# Mutating an antibody Fv against a bacterial DUF4440 protein

An asparagine on one of the target's strands was the most distinctive residue of this site, with aromatic and amide side chains from the antibody gathered around it. The target was a bacterial DUF4440 domain-containing protein, possibly just one domain of it, and the binder was an antibody Fv. All structures and binding effects described here were computed, not measured.

Target sequence: MNKEQIENLTQHWINTLGTQSPEQVVNLYTDDAILIPTVSNEIRESKEAKLNYFETFLQKKPKANIIESTVTLNADGATHTGKYVFNLETDQGEKSVTCRFTFQFKQIENGEWKITHHHSSLNPEN

Starting Fv, VH and VL: VH: QVQLQQPGTELVKPGASVKLSCKASGYTSTRYPMHWVKQRPGQGLEWIGHIFSTNDNANYNEKFKRMATLTVDKSSSTAYMQLSSLTSEDSAVYYCARGNYKRRVAATYWGQGTSVTVSS VL: EIQMTQTTSSLSASLGDRVTISCRASQDVDNELNWYQQKPDGTVKLLIYYTNKLESGVPSRFSGSGSGTDYSLTISNLEQEDIATYFCQQLKDLKGTFGGGTKLEIK

A model of the two together, with the target as the first chain:
């Protein structure tokens, strides 16, 4: 797996948001993957907790594009860090917001690559 | 070497629509946006918007959102901008320019522009 | 919409001079600020991205600086080929805005 292929994994996650299916998004993660989402105090450590998060988040009809990308290849996986810009539907119309991300990917026994850790945060203010 | 090919001129009647093309050749990544930029004679550059071919996501300058539509045909590596309900104020040169995320999406390669004239 | 202002629309200088072109944003653009050169024949190229990063192939006499709302392009040791119009552009949150441009002429 090279760096471009790892970037394609994150792009696939982005494109899967467009399906509007929380199940399809969560299936990109391992069941015990840790999700630290931008707009929730709760760290999501189970499949059900991640599903609950995306049921709410996908109501905003998110679209995203990567604007900054760094890939580190590891012995047992890869880490993709960077920034993406979300376009979100809100009560006050469409809003664009830049977020920082970290994805950790590992290859599982059947050869598939899955997300094992995902952190997303707003750019800090103040 | 990346090159962007645009038609040189388009003559359009008031009230009509025009679809401008921008064909990419050379090494081109589909993860980057294609920008579109307007320049009236003797005036500065105005950003119209951009589109990513990876998810067809487009962002527009609010001034152009009601008249411009950006699309991409991945199979031909061609970006399109449709401009509708044209008036003489829309007579301008329209550039396409490819962004590069290694340059923070800045427009690194520019076409030579299409000169659009809206005239009776 | 973020407004970008280049208060100097036209600038005359001599060969060998050091010139500075200013650009001001109506709000913080998080260093997402680019500089473009447009030659008299209409050709446009990127000079500087992300405030101070020099694009490949651009002479080192070009440099950028700034933060927040105030940004500058500096050209040291001005040469004849630098006759052009210079535009700043912000791209915060993937929404772009150009400044009005500064036309540089050689005396």
């Amino acid at each position: 797996m090279n760096k471009e292929q790892i970037e394609n994994l994150t792009q696939h996650w982005i494109n899967t948001l467009g399906t509007q299916s929380p199940e399809q998004v969560v299936n990109l993660y391992t069941d015990d993957a840790i999700l630290i989402p931008t707009v929730s105090n709760e760290i999501r450590e189970s499949k059900e907790a991640k599903l609950n998060y995306f049921e709410t988040f996908l109501q905003k009809k998110p679209k995203a594009n990567i604007i900054e990308s760094t890939v580190t290849l590891n012995a047992d996986g890869a880490t993709h860090t960077g920034k993406y810009v979300f376009n979100l539907e809100t009560d006050q119309g469409e809003k664009s917001v830049t977020c920082r991300f970290t994805f950790q990917f590992k290859q599982i026994e059947n050869g598939e690559w899955k997300i094992t850790h995902h952190h997303s945060s707003l750019n800090p203010e103040n | 070497q990346v090159q962007l090919q645009q038609p040189g001129t388009e003559l359009v009647k008031p009230g009509a629509s025009v679809k401008l093309s921008c064909k990419a050749s050379g090494y081109t990544s589909t993860r980057y946006p294609m920008h579109w930029v307007k320049q009236r004679p003797g005036q500065g550059l105005e950003w119209i918007g951009h589109i990513f071919s990876t998810n067809d996501n487009a962002n527009y300058n609010e001034k152009f959102k009601r008249m411009a539509t950006l699309t991409v045909d991945k199979s031909s590596s061609t970006a399109y901008m449709q401009l509708s309900s044209l008036t003489s104020e829309d007579s301008a040169v329209y550039y396409c320019a490819r962004g590069n995320y290694k340059r923070r999406v800045a427009a690194t390669y520019w076409g030579q522009g299409t000169s659009v004239t809206v005239s009776s | 919409e973020i407004q970008m202002t280049q208060t100097t629309s036209s600038l005359s200088a001599s060969l060998g001079d050091r010139v500075t072109i200013s650009c001001r944003a109506s709000q913080d653009v998080d260093n997402e600020l680019n500089w473009y050169q447009q030659k008299p024949d209409g050709t446009v190229k990127l000079l500087i991205y992300y405030t101070n990063k020099l694009e490949s192939g651009v002479p080192s006499r070009f440099s950028g600086s700034g933060s927040g709302t105030d940004y500058s392009l500096t050209i040291s040791n001005l040469e004849q080929e630098d006759i052009a119009t210079y535009f700043c552009q912000q791209l915060k949150d993937l929404k772009g805005t150009f400044g009005g441009g500064t036309k540089l002429e050689i005396k």

Numbering is sequential along each chain, not an antibody scheme. That asparagine was target Asn65, held by VH Phe52, Asn55 and Asn57 in CDR-H2. CDR-H1 faced the neighbouring target helix at Glu7 and Asn8, CDR-H3 reached target Ile67, Glu68 and Ser69, and CDR-L3 lay against target Ile67, Val85, Ser96 and Thr98. Each step was made on, and compared with, the best design so far, called the working design.

## Step 1: VH N57Y

N57Y made the modelled interaction much weaker. VH Asn57, in CDR-H2, had rested against target Lys63 and hydrogen-bonded to target Asn65 and Asn87. The tyrosine variant had no reliable docked structure, so its contacts were unknown. A large ring probably could not reproduce the short-range bonds of an amide.

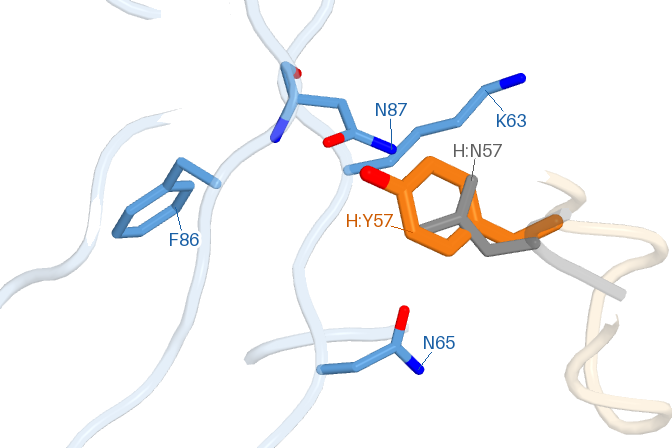
VH N57Y laid onto the earlier pose near target Lys63, Asn65 and Asn87, with the old side chain gray, the new one orange and target residues blue. These views use one predicted model apiece and draw its polar contacts as dashes; the discussion ignores those that don't recur across predictions.

## Step 2: VH N59K and VL D93P

The predicted effect of this pair was strongly negative. VH Asn59 in CDR-H2 had hydrogen-bonded to target Asn87, while VL Asp93 in CDR-L3 had touched target Ser96 and bonded to both the backbone and side chain of Thr98. No convincing complex emerged afterwards. Lysine is much longer than asparagine, and proline has no polar group and constrains a loop, so either could have been responsible.

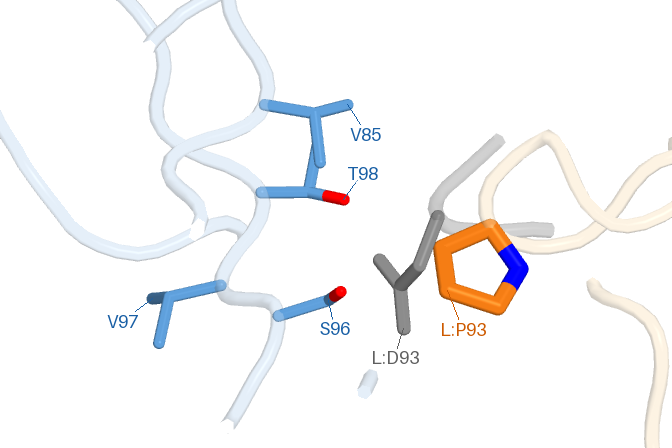
VL D93P beside target Val85, Ser96, Val97 and Thr98.

## Step 3: VH R104S and VL L94F

With these two mutations, the modelled interaction weakened sharply. VH Arg104 in CDR-H3 had formed a salt bridge with target Glu68, despite the like charge of target Lys83 nearby. VL Leu94 in CDR-L3 had sat against target Ile67 and Val85. The variant could not be placed with confidence. Serine gave up the charge and phenylalanine may have crowded the hydrophobic patch, but their effects could not be separated.

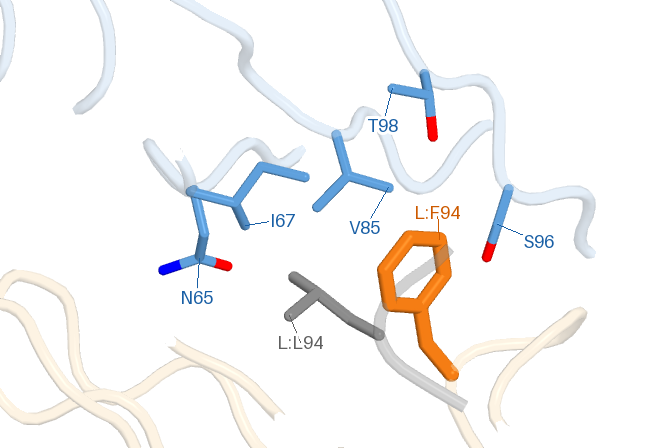
VL L94F near target Asn65, Ile67 and Val85.

## Step 4: VL D93G

D93G alone had a large negative predicted effect, and the binding pose became uncertain. Glycine removed the carboxylate that had bonded to target Thr98, along with the side chain that lay against Ser96. It may also have loosened CDR-L3. This suggested that the proline in step 2 could have done harm without help from its partner.

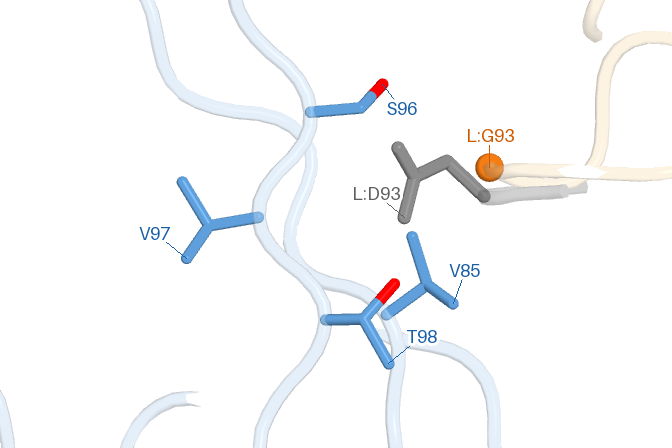
VL D93G opposite target Ser96, Val97 and Thr98.

## Step 5: VH F52Y/Y101F

The modelled interaction was far weaker for F52Y/Y101F. VH Phe52 had lain against target Asn65, and VH Tyr101 in CDR-H3 had hydrogen-bonded to target Glu7 and touched Ser69. Adding a hydroxyl to one ring and removing it from the other left no dependable pose. The new hydroxyl may have lacked room, though the pair did not show which mutation mattered.

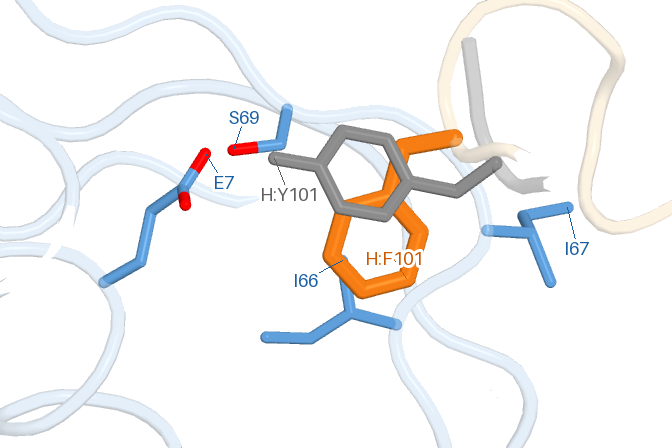
VH Y101F among target Glu7, Ile66, Ile67 and Ser69.

## Step 6: VH F52L

F52L also weakened the modelled interaction greatly, leaving no trustworthy structure of the complex. Leucine kept the position hydrophobic, so that property alone seemed insufficient. The flat face of phenylalanine probably fitted against target Asn65, or supported CDR-H2, in a way that a branched chain could not.

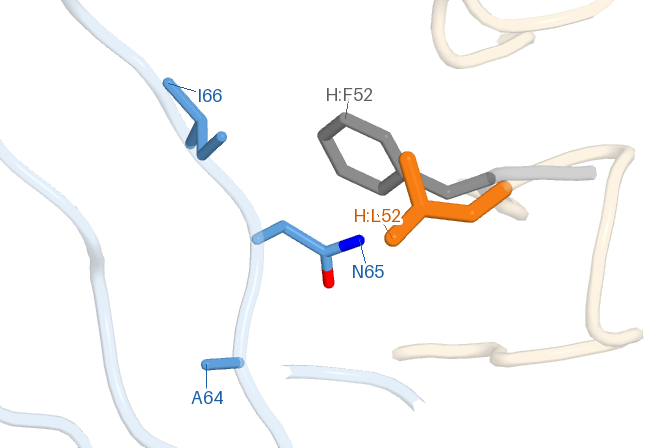
VH F52L laid onto the earlier pose beside target Ala64, Asn65 and Ile66.

## Step 7: VH R31L/Y101E

Here the predicted effect was negative, though less severe. In CDR-H1, VH Arg31 had made a salt bridge with target Glu7 and a hydrogen bond to Asn8, whereas Leu31 only leaned on Glu7. VH Glu101 gave up the tyrosine's contacts with target Glu7 and Ser69 for a salt bridge with target Lys3.

Other contacts shifted too. VH Ser29 bonded to target Glu4 and the backbone of VH Lys102 to that of target Ser69, but VH Asn57 and Asn59 both lost their bonds to target Asn87. An acid near target Glu7 may have disturbed the fit, although the leucine's share was unknown. The starting Fv remained the working design.

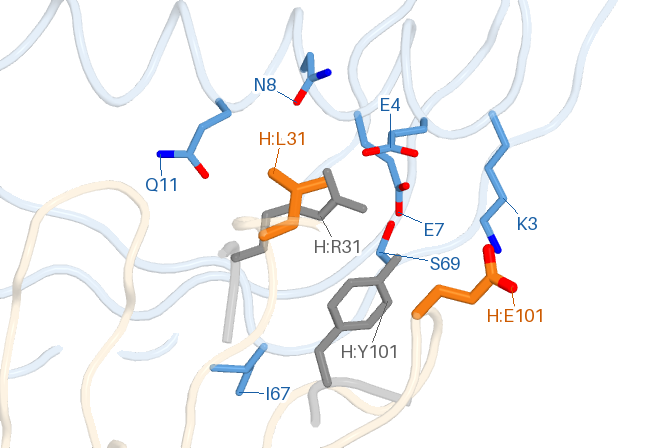
VH R31L/Y101E with target Lys3, Glu4, Glu7, Asn8 and Ser69.

## Step 8: VH V105N

The modelled interaction got stronger with V105N, and this became the working design. VH Val105 in CDR-H3 had packed against target Ile67, while Asn105 only grazed target Ile66 and Ile67. VH Arg31 lost its bond to target Asn8, and VL Asp93 lost its contacts with target Ser96 and the Thr98 backbone. These changes did not explain the gain. One possibility was that an amide suited the polar backbone of the target strand.

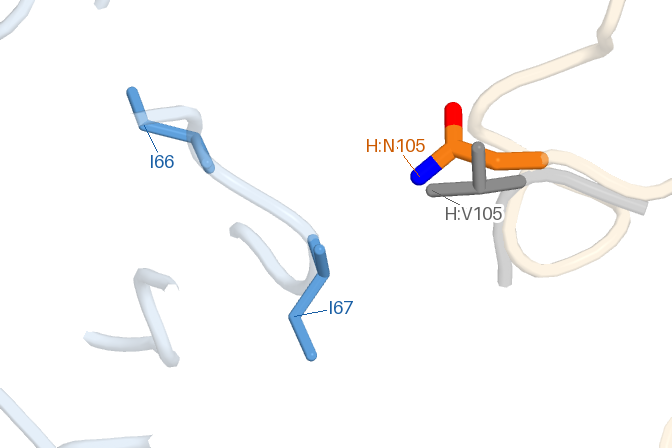
VH V105N next to target Ile66 and Ile67.

## Step 9: VL L94G

Replacing VL Leu94 with glycine had a strongly negative predicted effect, and no credible pose remained. Leucine had covered target Ile67 and Val85, which glycine had no side chain to do. Together with step 3, this hinted that the patch favored a medium-sized aliphatic residue, although phenylalanine was never tried alone.

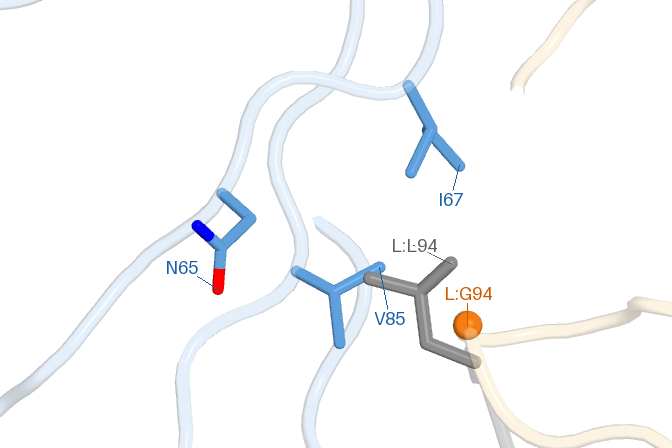
VL L94G facing target Asn65, Ile67 and Val85.

## Step 10: VH T54S

T54S left the modelled interaction about the same and was not kept. VH Thr54 in CDR-H2 had touched target Gln11 and bonded through its backbone to target Asn15. Ser54 still touched Gln11 and now hydrogen-bonded to it, but the Asn15 bond was absent. Contacts gained elsewhere, including a bond from VH Asn105 to the target Ile66 backbone, brought no net benefit. Either small hydroxyl residue seemed to suit this polar helix surface.

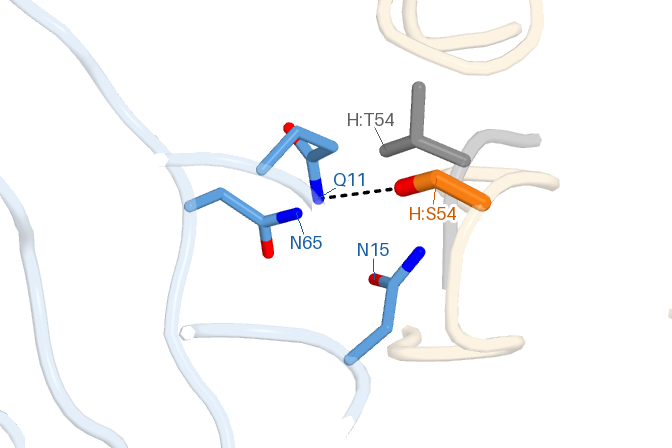
VH T54S near target Gln11, Asn15 and Asn65.

## Step 11: VH N55R

A much weaker modelled interaction followed N55R. VH Asn55 in CDR-H2 had hydrogen-bonded to target Asn65 and to the backbone of target Ala64, and with arginine the docking was unresolved. Backbone partners have little freedom to move, so a long, charged side chain probably could not meet the geometry that the compact amide had satisfied.

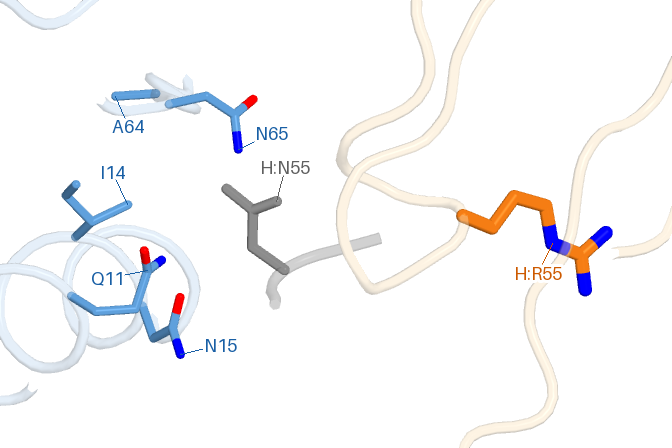
VH N55R laid onto the earlier pose near target Gln11, Asn15, Ala64 and Asn65.

## Step 12: VL D93E

The predicted effect of D93E was neutral, so aspartate stayed. In the working design, VL Asp93 had retained only its bond to the target Thr98 side chain. Glu93 kept that, reached the Thr98 backbone, and lay against target Ser96 and Val97. Compared with glycine and proline, this suggested that a carboxylate was useful here and its exact reach less important.

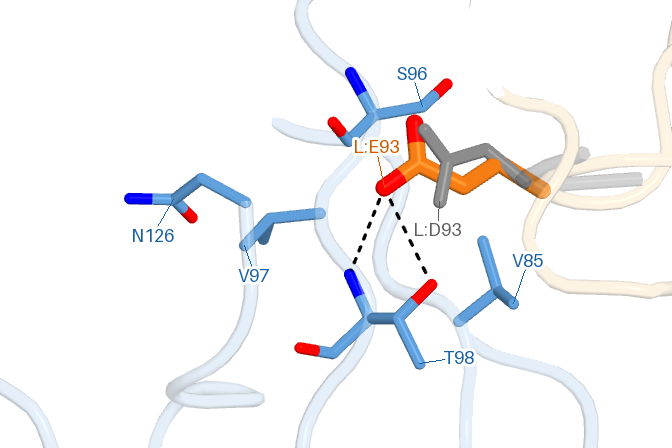
VL D93E alongside target Ser96, Val97 and Thr98.

## Step 13: VH A58H

A58H made no appreciable difference to the modelled interaction and was dropped. Both alanine and histidine at this CDR-H2 position merely brushed target Asn87. Elsewhere, VH Arg31 regained its bond to target Asn8, VH Tyr101 leaned on Glu7, and VH Asn105 bonded to the Ile66 backbone. Position 58 probably faced mostly away from the target, leaving room for a ring but little to gain.

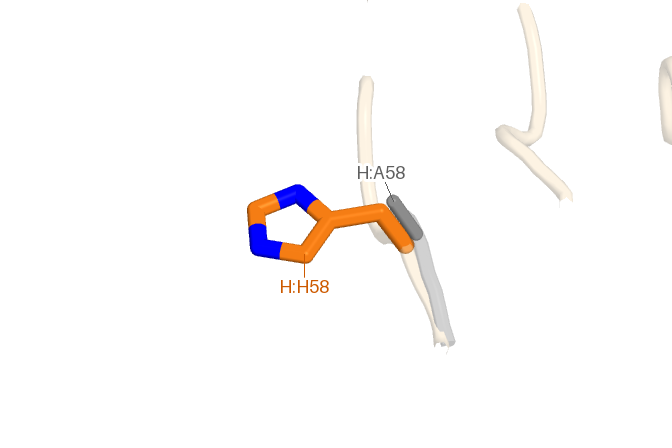
VH A58H, with no target residue close enough to be drawn.

## Step 14: VH P33V

P33V had a positive predicted effect and joined V105N in the working design. Neither proline nor valine at this CDR-H1 position made consistent contact with the target. VH Asn105 gained the bond to the target Ile66 backbone, but that had also appeared in the neutral steps 10 and 13, so it was not a sufficient explanation. Removing the proline may have let the VH loops settle differently.

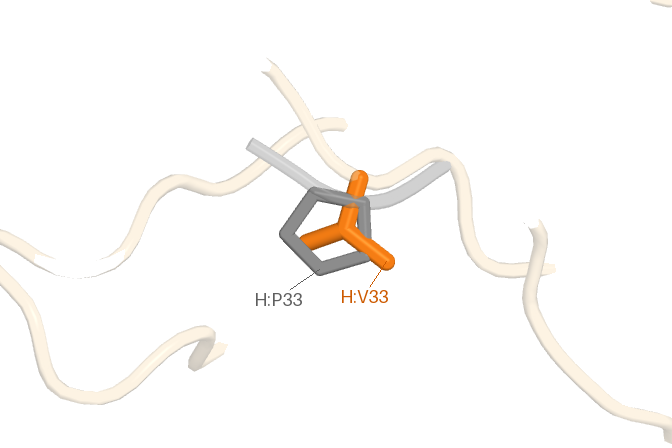
VH P33V, with no target residue near enough to be shown.

## Step 15: VH R31H/Y101L

The modelled interaction was essentially unchanged by R31H/Y101L, and the pair was not carried forward. VH His31 kept the hydrogen bond to target Asn8 but lost arginine's salt bridge with Glu7. VH Leu101 also let go of Glu7, while preserving the packing that tyrosine by then made on target Ile66, Ile67 and Ser69. VL Leu94 shifted from target Ile67 to Asn65.

Contact with target Glu7 therefore looked dispensable in this background. That pointed to the acid at VH position 101 as a plausible problem in step 7, without proving it.

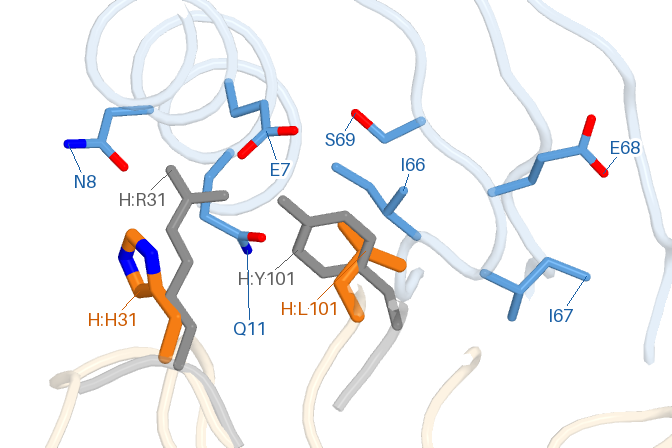
VH R31H/Y101L with target Glu7, Asn8, Ile66, Ile67 and Ser69.

## Step 16: VH Y101I and VL D28R

Together these strengthened the modelled interaction, and both entered the working design. VH Ile101 gave up target Glu7 and Ser69 and packed along target Ile66, Ile67 and Glu68. In CDR-L1, VL Asp28 had touched and hydrogen-bonded to target Asn126. Arg28 kept the packing but bonded to that residue's backbone instead.

Isoleucine may have fitted the strand more closely, and arginine may have suited the acidic end of the target chain, near Glu125. Neither mutation was tested alone, so the credit belonged to the pair.

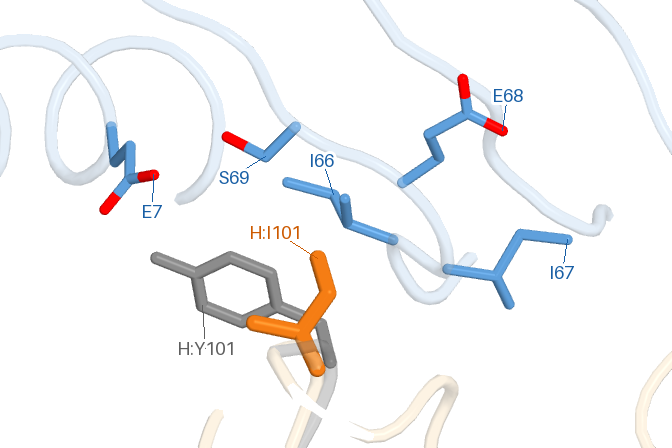
VH Y101I among target Glu7, Ile66, Ile67, Glu68 and Ser69.

## Step 17: VH N57V

For N57V the predicted effect was negative, and asparagine was retained. VH Val57 still rested on target Lys63 but could not hydrogen-bond to target Asn65. The salt bridge from VH Arg31 to target Glu7 and the packing of VH Thr54 on target Gln11 also disappeared. Since tyrosine and valine both did worse, the small amide probably helped hold CDR-H2 in place.

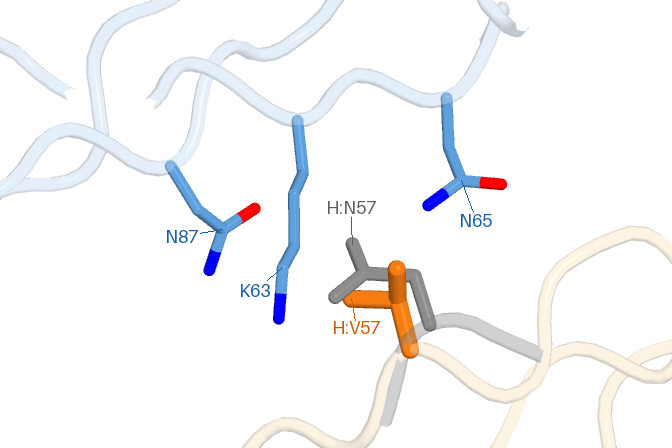
VH N57V beside target Lys63, Asn65 and Asn87.

## The resulting design

The best design overall came from step 16 and carried VH P33V/Y101I/V105N with VL D28R. Its modelled interaction was much stronger than that of the starting Fv, and its interface was predicted with confidence.

Final Fv, VH and VL: VH: QVQLQQPGTELVKPGASVKLSCKASGYTSTRYVMHWVKQRPGQGLEWIGHIFSTNDNANYNEKFKRMATLTVDKSSSTAYMQLSSLTSEDSAVYYCARGNIKRRNAATYWGQGTSVTVSS VL: EIQMTQTTSSLSASLGDRVTISCRASQRVDNELNWYQQKPDGTVKLLIYYTNKLESGVPSRFSGSGSGTDYSLTISNLEQEDIATYFCQQLKDLKGTFGGGTKLEIK

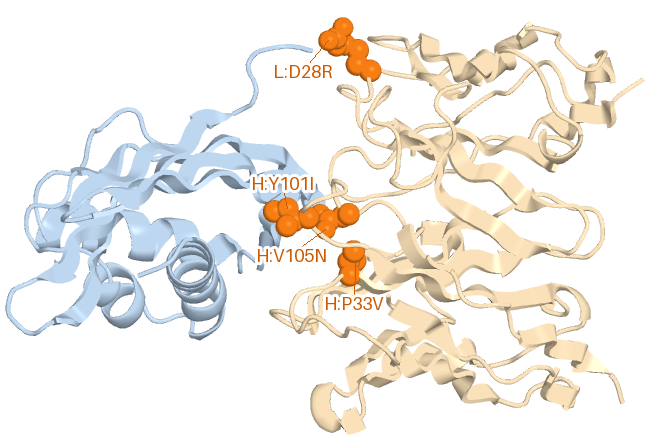
The final complex, with the target pale blue, the binder pale orange and side chains that differ from the start as orange spheres.

## What this target wanted from a binder

The predictions favored keeping the cluster around target Asn65: phenylalanine at VH 52 and compact amides at VH 55 and 57. In CDR-L3 they favored a carboxylate at VL 93 for target Thr98 and leucine at VL 94 for target Ile67 and Val85. VH Asn59 against target Asn87 and VH Arg104 against target Glu68 persisted, but were only ever mutated in pairs. The framework salt bridge from VH Lys65 to target Glu94 also persisted, untested.

The predicted gains came from asparagine at VH 105, valine at VH 33, and isoleucine at VH 101 combined with arginine at VL 28. An aliphatic side chain at VH 101 appeared to suit the target strand at Ile66 and Ile67, while VH 54 accepted serine and VH 58 accepted histidine.

The predictions argued against bulky or nonpolar replacements for VH Asn55 and Asn57, leucine at VH 52, glycine at VL 93 or 94 and, less certainly, an acid at VH 101. Extra contacts alone were a poor guide, since several variants gained them with no predicted benefit.